The starting design is an 88-residue minibinder, two helices joined by a loop, that lies lengthwise along a helical stretch of its target, BLOC-1-related complex subunit 7 from Cotesia. The structures and binding effects described here all come from computation, and none is an experimental finding.

The target sequence is: MQQPTKRMKTSDSHLNAIASSIEAIGHLVKSIGQTHDYFLRVNKLVVKHVRDQEESKVALNLSTVDTNEP

The starting binder is: SDDDDDDDDRRRRLILSLIEDINEFLERRVKRTKKLISRADAALSAAADDDDDDAKKLRRRLDRLSAQVDRIESELEILKEILKSLLD

Structure prediction before any mutation:
């Protein structure tokens, strides 16, 4: 029974709701990006640890090199 | 057998387990965000099709957000493969 005025288009109302949803998605993407940046820093520490273990094994093997001069 | 590497190996597995948990957390959040992007994309297509400048701006923003999420997803998959290699 209620007649809407010509002032408001249907697409404007729907677009406002969609814009609010996209803004909320932007906040989620920002949060994910911040956590992912921290995750990359942690992963760098893990790779360093693995490399340090490998270098210790190599150094131990090199200490068995034979020499024959007084 | 009687190496003194056991403490280093246990510590390594604990660190990798933590990284695995963070990876799964981020994967779940990425999946949820992709569902919301898909809903917003469908709603935008239904609400305004072609020549609405406001709809064009929203579609561009949604496309940028989708690209960012896809990039993070790809990086999470790469790190997951690295984790599998380190656990093996």
């Amino acid at each position: 029974m209620q007649q809407p005025t010509k002032r408001m288009k249907t697409s404007d109302s729907h677009l406002n709701a969609i814009a609010s949803s996209i803004e909320a998605i932007g906040h989620l993407v920002k949060s994910i990006g911040q956590t992912h940046d921290y995750f990359l820093r942690v992963n760098k520490l893990v790779v360093k640890h693995v490399r340090d273990q490998e270098e210790s094994k190599v150094a131990l093997n090199l200490s068995t090199v034979d020499t024959n001069e007084p | 057998s009687d190496d003194d590497d056991d403490d280093d190996d246990r510590r390594r597995r604990l660190i990798l387990s933590l990284i695995e948990d963070i990876n799964e957390f981020l994967e779940r959040r990425v999946k949820r965000t992709k569902k919301l992007i898909s809903r917003a994309d469908a709603a935008l297509s239904a609400a305004a099709d072609d020549d609405d400048d406001d709809a064009k701006k929203l579609r561009r923003r949604l496309d940028r957000l989708s690209a960012q999420v896809d990039r993070i997803e790809s990086e999470l998959e790469i790190l997951k493969e690295i984790l599998k290699s380190l656990l093996d």

The interface is mostly hydrophobic. The binder's first helix runs past target Val46, Phe39, Ile32, Ile25 and Ile18, and its second comes back along target Ile22, Val29, His36, Phe39 and Val50. Hydrogen bonds join binder Arg29 to target Ser31 and binder Glu75 to target His36. Each round makes substitutions in the binder and is compared with the reference, meaning the best design so far.

Carrying I22F+R29K+T33F+L44V in round 1, the binder is predicted to hold the target more weakly than the reference does. Its new Phe33 rests against target Leu28, Val29 and Ile32, which threonine only grazed, and Phe22 keeps the contact with target Phe39. But binder Lys29 loses arginine's hold on target Ser31 and Ile32, and the shorter Val44 hardly reaches target Ile18. The losses may outweigh the gain, though no single substitution can be blamed.

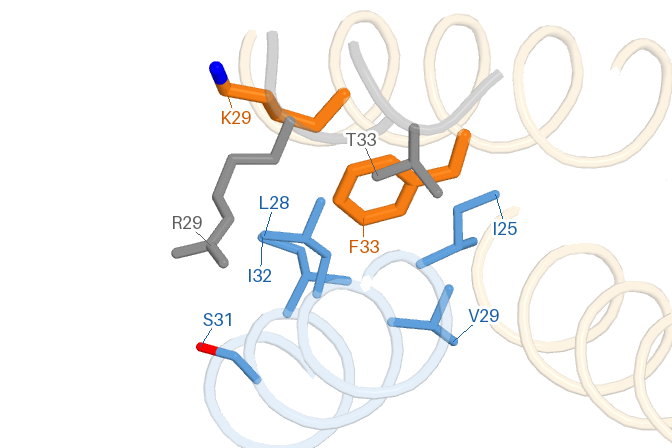
T33F and R29K beside target Leu28, Val29, Ser31 and Ile32, with old side chains in gray, new ones in orange and target residues in blue. Dashes in these pictures mark polar contacts in a single prediction; the text counts only contacts that most of the models share.

Round 2, R61L, is likely a setback. Binder residue 61 lies against target Ile22 as either arginine or leucine, while far away binder Leu86 loses touch with target Val50. A hydrophobic side chain looks a natural partner for isoleucine, and the local contacts do not explain why it fares worse.

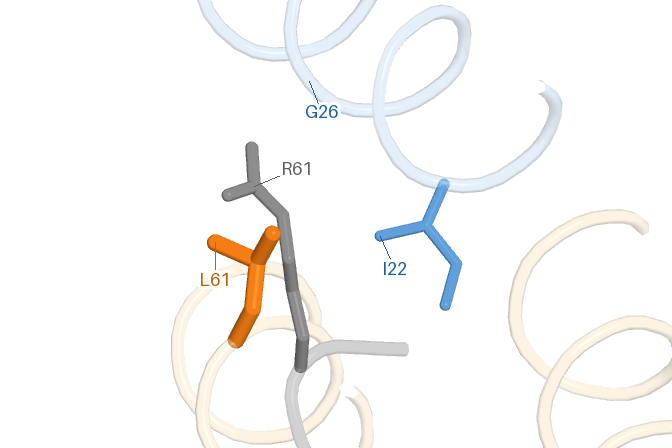
R61L with target Ile22 and Gly26.

In round 3, E75A lowers predicted affinity. Binder Glu75 both leans on target His36 and hydrogen bonds to it, whereas alanine barely reaches the ring and has no polar group to offer. Since this substitution comes alone, it suggests that the histidine is worth engaging.

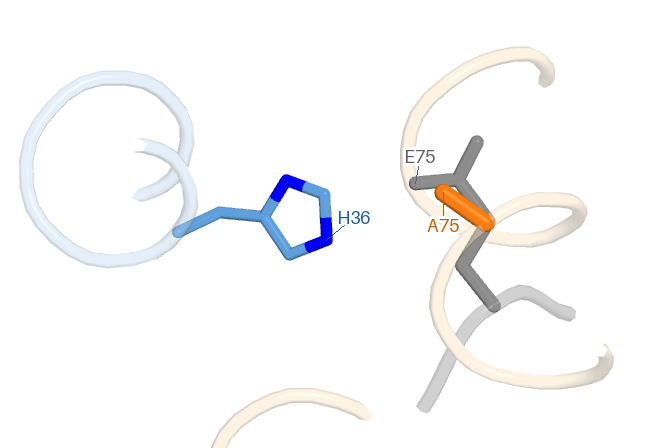
E75A with target His36.

With L44F+D52S+L65F+Q68K in round 4, the modelled interaction is weaker than that of the reference. The binder's Phe44 and Phe65 keep the leucines' contacts and both add target Ile22. Its Lys68 stays on target Val29 and its loop residue 52 remains marginal, while its Leu26 slips off target His36. Two large rings may crowd the same patch, but that is only a guess.

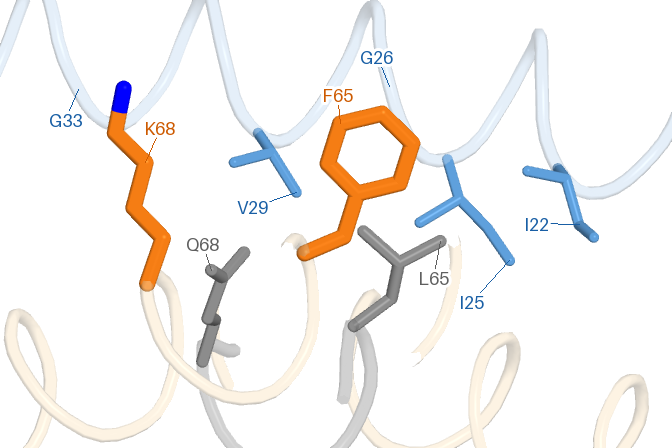
L65F and Q68K with target Ile22, Ile25, Gly26 and Val29.

L26M+L79A, in round 5, is probably a wash. Binder Met26 keeps target Thr35 and His36 but trades Phe39 for Ile32. Binder Ala79 gives up leucine's packing on target Phe39 and only brushes Asn43. Several other binder side chains surround that phenylalanine, which may be why the loss is tolerated. The starting design remains the reference.

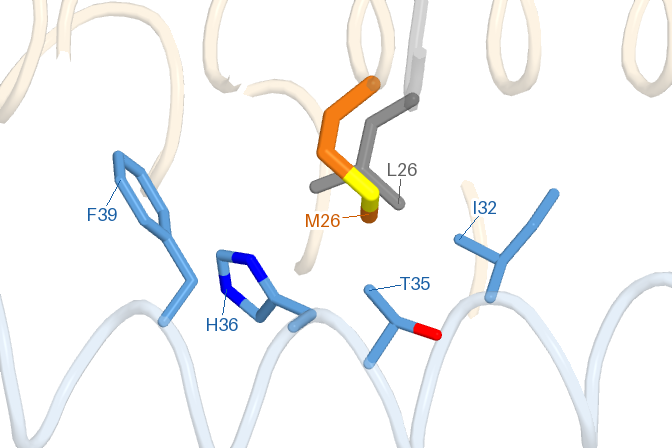
L26M with target Ile32, Thr35, His36 and Phe39.

Round 6 brings A48D, which leaves computed affinity about where it was. Ala48, in the binder's loop, just skims target Leu15, and aspartate makes no lasting contact. The charge presumably faces water, where it costs little.

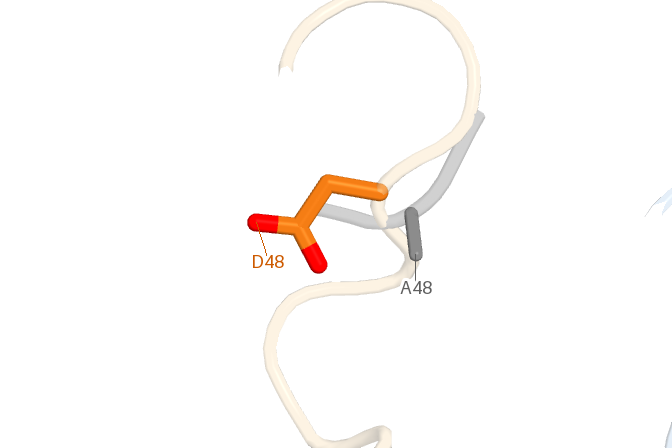
A48D, with the old binder laid onto the new pose and no target residue close enough to draw.

Carrying D5E+A40L+D52M+R61M in round 7, the binder is predicted to interact far more weakly than the reference. It has no reliable pose, so there are no new contacts to read. Binder Ala40 sat just short of target Ile18, Ile22 and Ile25, and leucine may be too big for that gap. The set also removes binder Arg61, whose replacement was unfavorable in round 2, so the cause stays open.

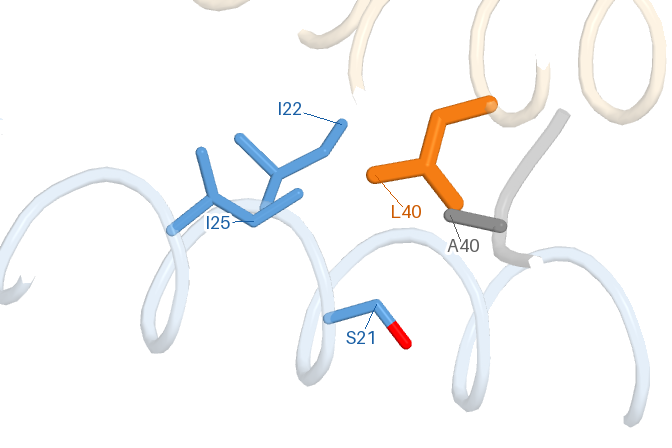
A40L with target Ser21, Ile22 and Ile25.

Round 8, L16F+N23D+L44E+Q68E, is likely a major setback. Again the binder cannot be placed with confidence. Its residues 23, 44 and 68 had rested on target Phe39, Ile18 and Val29 respectively, and all become acidic. Burying charge against hydrophobic side chains is costly, which is a plausible explanation, although the bulkier binder Phe16 could also contribute.

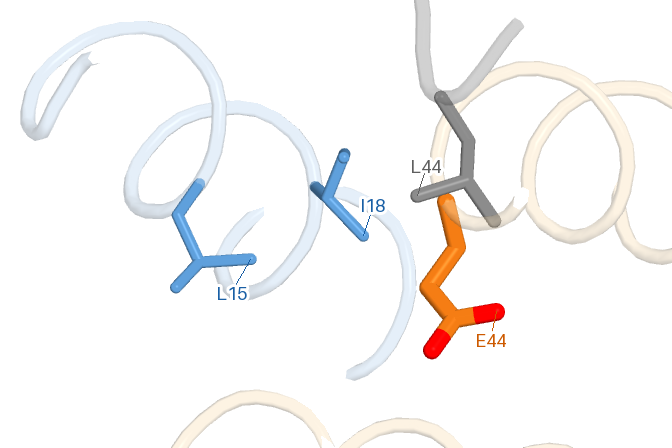
L44E with target Leu15 and Ile18.

Here is what I19L does in round 9: it raises predicted affinity. Binder residue 19 touches target Phe39 and Val46 both before and after. Elsewhere, binder Leu79 picks up target Leu40, and Glu75 stops leaning on target His36 while keeping its hydrogen bond. Leucine branches farther from the backbone than isoleucine and is more at home in a helix, so it may simply fit better. This design becomes the reference.

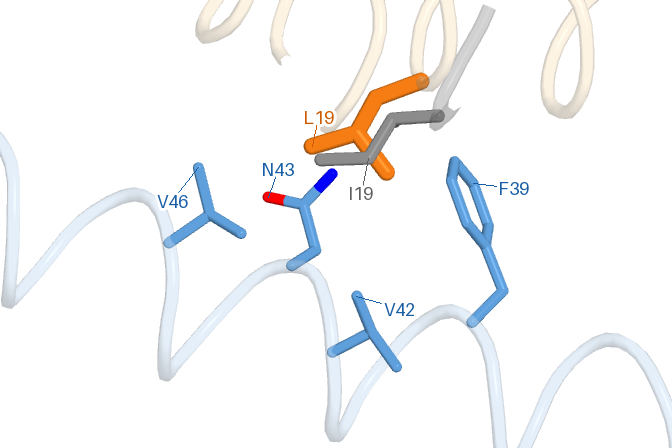
I19L with target Phe39, Val42, Asn43 and Val46.

With R12D+D54R in round 10, the modelled interaction is stronger than that of the reference. Binder Asp12 keeps arginine's contact with target Val50 and adds a hydrogen bond to His49. Toward the target's other end, binder Arg54 lies along Leu15, which aspartate scarcely touched, and hydrogen bonds to Asn16. An acid suits a neighborhood that includes target Arg51 and Lys57, while arginine offers a long nonpolar stem and a polar tip. Either substitution could be responsible, and both are carried forward.

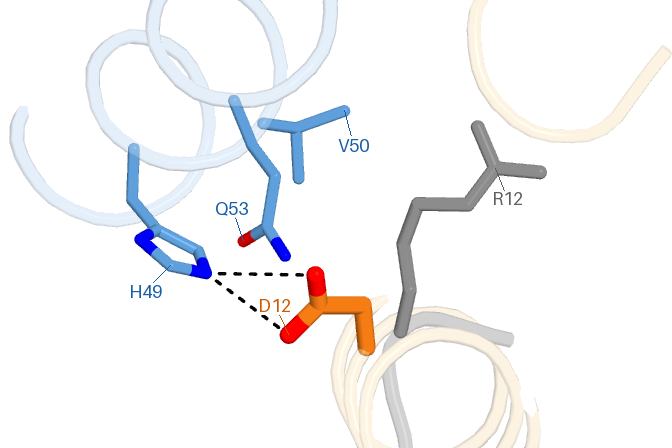
R12D with target His49, Val50 and Gln53.

D2V, in round 11, likely makes no real difference. Residue 2 sits at the start of the binder's first helix and has no steady contact with the target in either form. The reference keeps its aspartate.

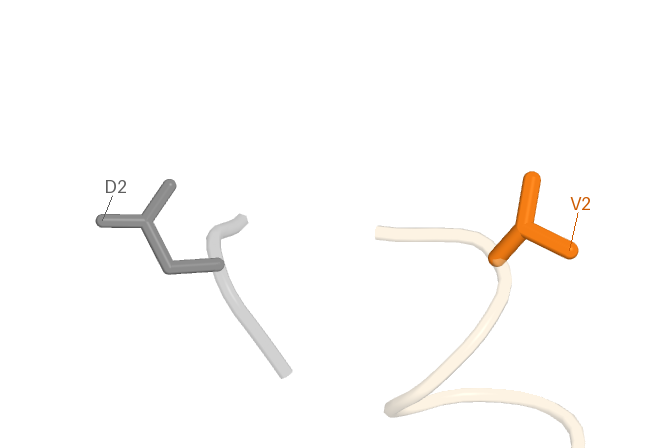
D2V, with the old binder laid onto the new pose and no target residue near enough to show.

In round 12, L44I keeps expected affinity essentially unchanged. Binder Ile44 covers target Ile18 as leucine did. Binder Ala48 gains target Leu15 while Leu19 loses target Asn43. The site appears to accept either of these equally sized hydrophobic side chains, and leucine stays.

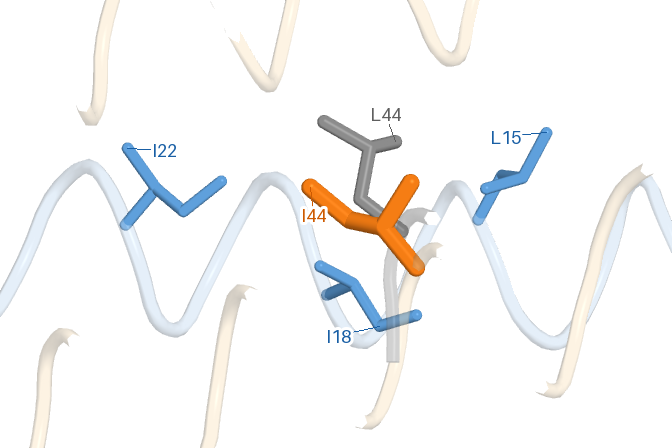
L44I with target Leu15, Ile18 and Ile22.

Carrying D8Q in round 13, the binder forms a predicted interaction that roughly matches that of the reference. Its Asp8 only grazes target Gln53, and the longer glutamine grazes His49 as well. Such fringe contacts seem too light to matter, and the substitution is not kept.

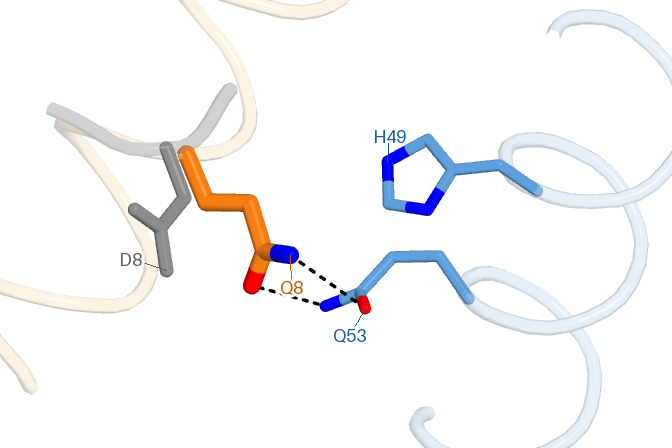
D8Q with target His49 and Gln53.

Round 14, D8E+L26E+R29F+L76V, is likely a wash. Binder Glu8 and Glu26 have no steady contacts, Phe29 keeps target Ile32 but cannot hydrogen bond to Ser31, and Val76 withdraws from target His36 and Phe39. The binder's Asp9 also loses a salt bridge to target Lys57, and its Asp12 lets go of target His49 and Val50. In return, binder Leu18 meets target Phe39 and Val42, and binder Arg11 meets target Val50. The first helix may have found an alternative fit that offsets the losses. The reference stands.

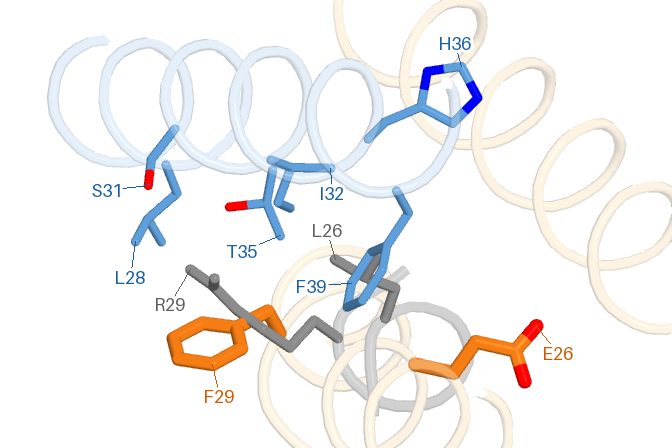
R29F and L26E with target Ser31, Ile32, Thr35, His36 and Phe39.

The four substitutions of round 15, D12L+L58M+L65T+I72M, lower computed affinity. The binder's methionines preserve the old contacts, and Met58 adds target Ile18. However, binder Leu12 cannot hydrogen bond to target His49, and the small, polar Thr65 keeps target Val29 but abandons Ile25 and Gly26. The binder's Arg29 and Leu44 also release target Ser31 and Ile18. Thinner packing and lost hydrogen bonds could both play a part.

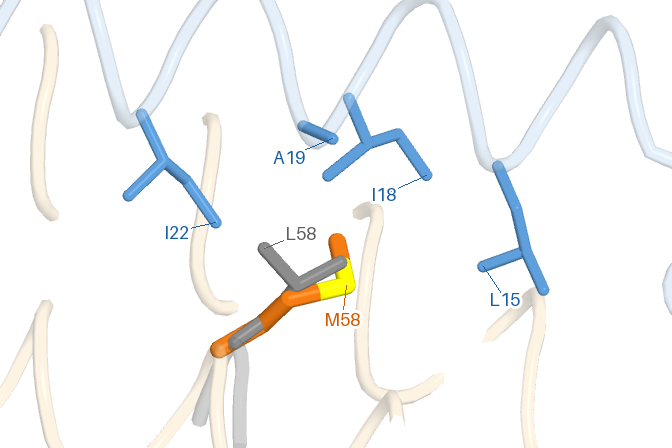
L58M with target Leu15, Ile18, Ala19 and Ile22.

With I22T in round 16, the modelled interaction is about equal to that of the reference. Binder Thr22 still touches target Phe39. Threonine shares isoleucine's branched shape and retains a methyl group, which may be all this contact needs. Isoleucine stays.

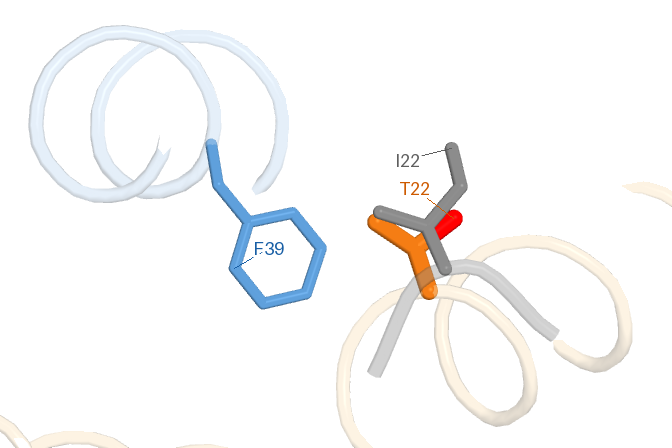
I22T with target Phe39.

D8Q+E75S+L79V+I82T, in round 17, is likely an improvement. Binder Ser75 keeps the hydrogen bond to target His36 and also sits snugly against it. Binder Val79 retains target Phe39 while releasing Leu40 and Asn43, Thr82 stays on target Val47, and Gln8 remains peripheral. D8Q was neutral alone, so the benefit probably comes from the three second-helix substitutions, whose smaller side chains may let that helix settle more comfortably. All four enter the reference.

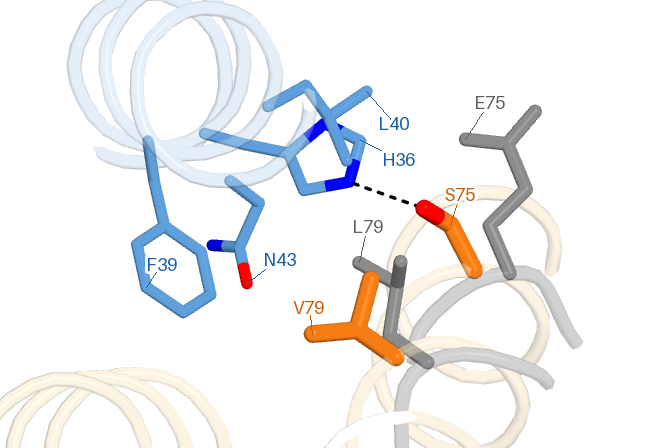
L79V and E75S with target His36, Phe39, Leu40 and Asn43.

Round 18 tries I22M, which leaves predicted affinity much the same. Binder Met22 rests on target Phe39 as isoleucine and threonine did, and binder Ala48 picks up target Leu15. Position 22 seems tolerant of these different shapes, and the reference is unchanged.

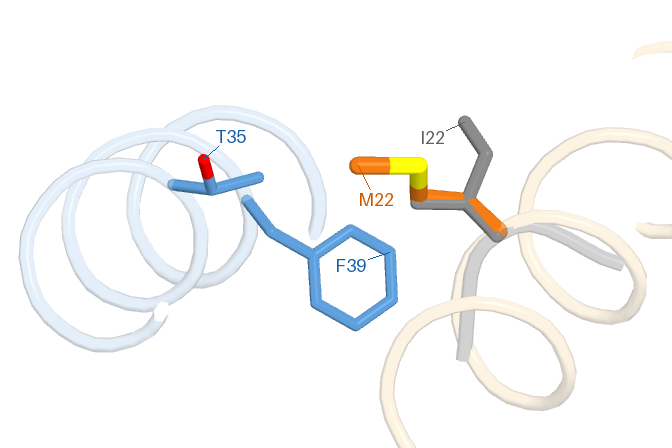
I22M with target Thr35 and Phe39.

Carrying N23Q+V30S+D52G+S75Q in round 19, the binder is expected to interact more weakly than the reference. Its Gln75 still hydrogen bonds to target His36 but loses serine's close packing. Its Gln23 stays on target Phe39, and residues 30 and 52 had little contact to begin with. Elsewhere, binder Arg29 loses its bond to target Ser31, and target Asn43 passes from binder Leu19 to Val79. The cost cannot be assigned to one substitution.

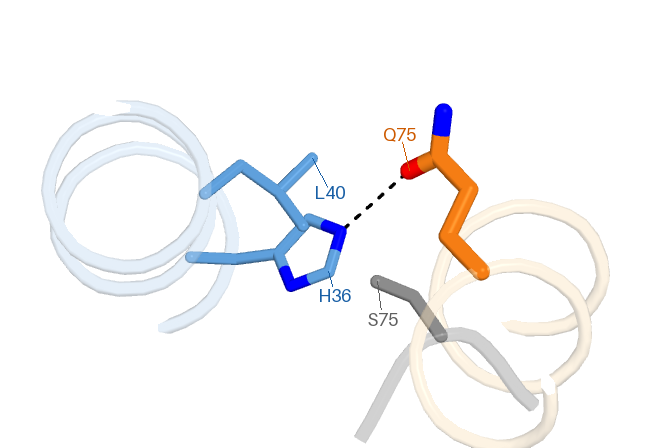
S75Q with target His36 and Leu40.

The best design overall is the one from round 17, which carries D8Q+R12D+I19L+D54R+E75S+L79V+I82T. It is predicted to bind far better than the starting design, with a confidently modelled interface.

Its sequence is: SDDDDDDQDRRDRLILSLLEDINEFLERRVKRTKKLISRADAALSAAADDDDDRAKKLRRRLDRLSAQVDRIESSLEIVKETLKSLLD

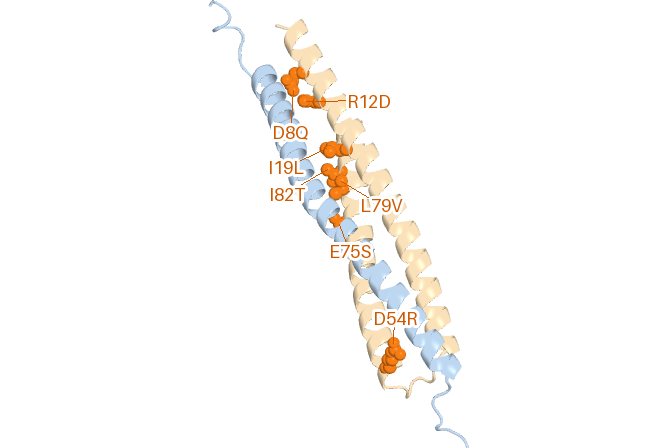
The final complex, with the target in pale blue, the binder in pale orange and the side chains that differ from the start as orange spheres.

For this target, the predictions favor a long hydrophobic seam built from medium-sized aliphatic side chains. Binder Leu44 covers target Ile18, Leu58 and Leu62 cover Ile22, Leu65 and Val69 cover Val29, and Ile72 covers Ile32. Binder Leu19, Leu76 and Val79 gather around target Phe39, and Leu86 reaches Val47 and Val50. Leucine at binder position 19 is the one gain traced to a single substitution, while positions 22 and 26 appear forgiving.

Along that seam, the predictions favor polar side chains matched to the target's own. Target His36 appears to want a hydrogen-bonding partner at binder position 75, with serine in the best design, though the bond alone is no guarantee. Binder Asp12 and Arg54, which arrived together, engage target His49 and Asn16. Binder Asp9 pairs with target Lys57, and Arg61 forms a salt bridge with target Glu23 in the final model, which may help explain its advantage over leucine.

The clearest things to avoid are alanine at binder position 75 and leucine at 61. On weaker evidence from combined substitutions, the predictions also disfavor extra bulk at 40, a much larger or smaller side chain at 44 or 65, and several new acids facing the hydrophobic seam at once. Changes at outlying binder positions such as 2, 8 and 48 are predicted to do little on their own.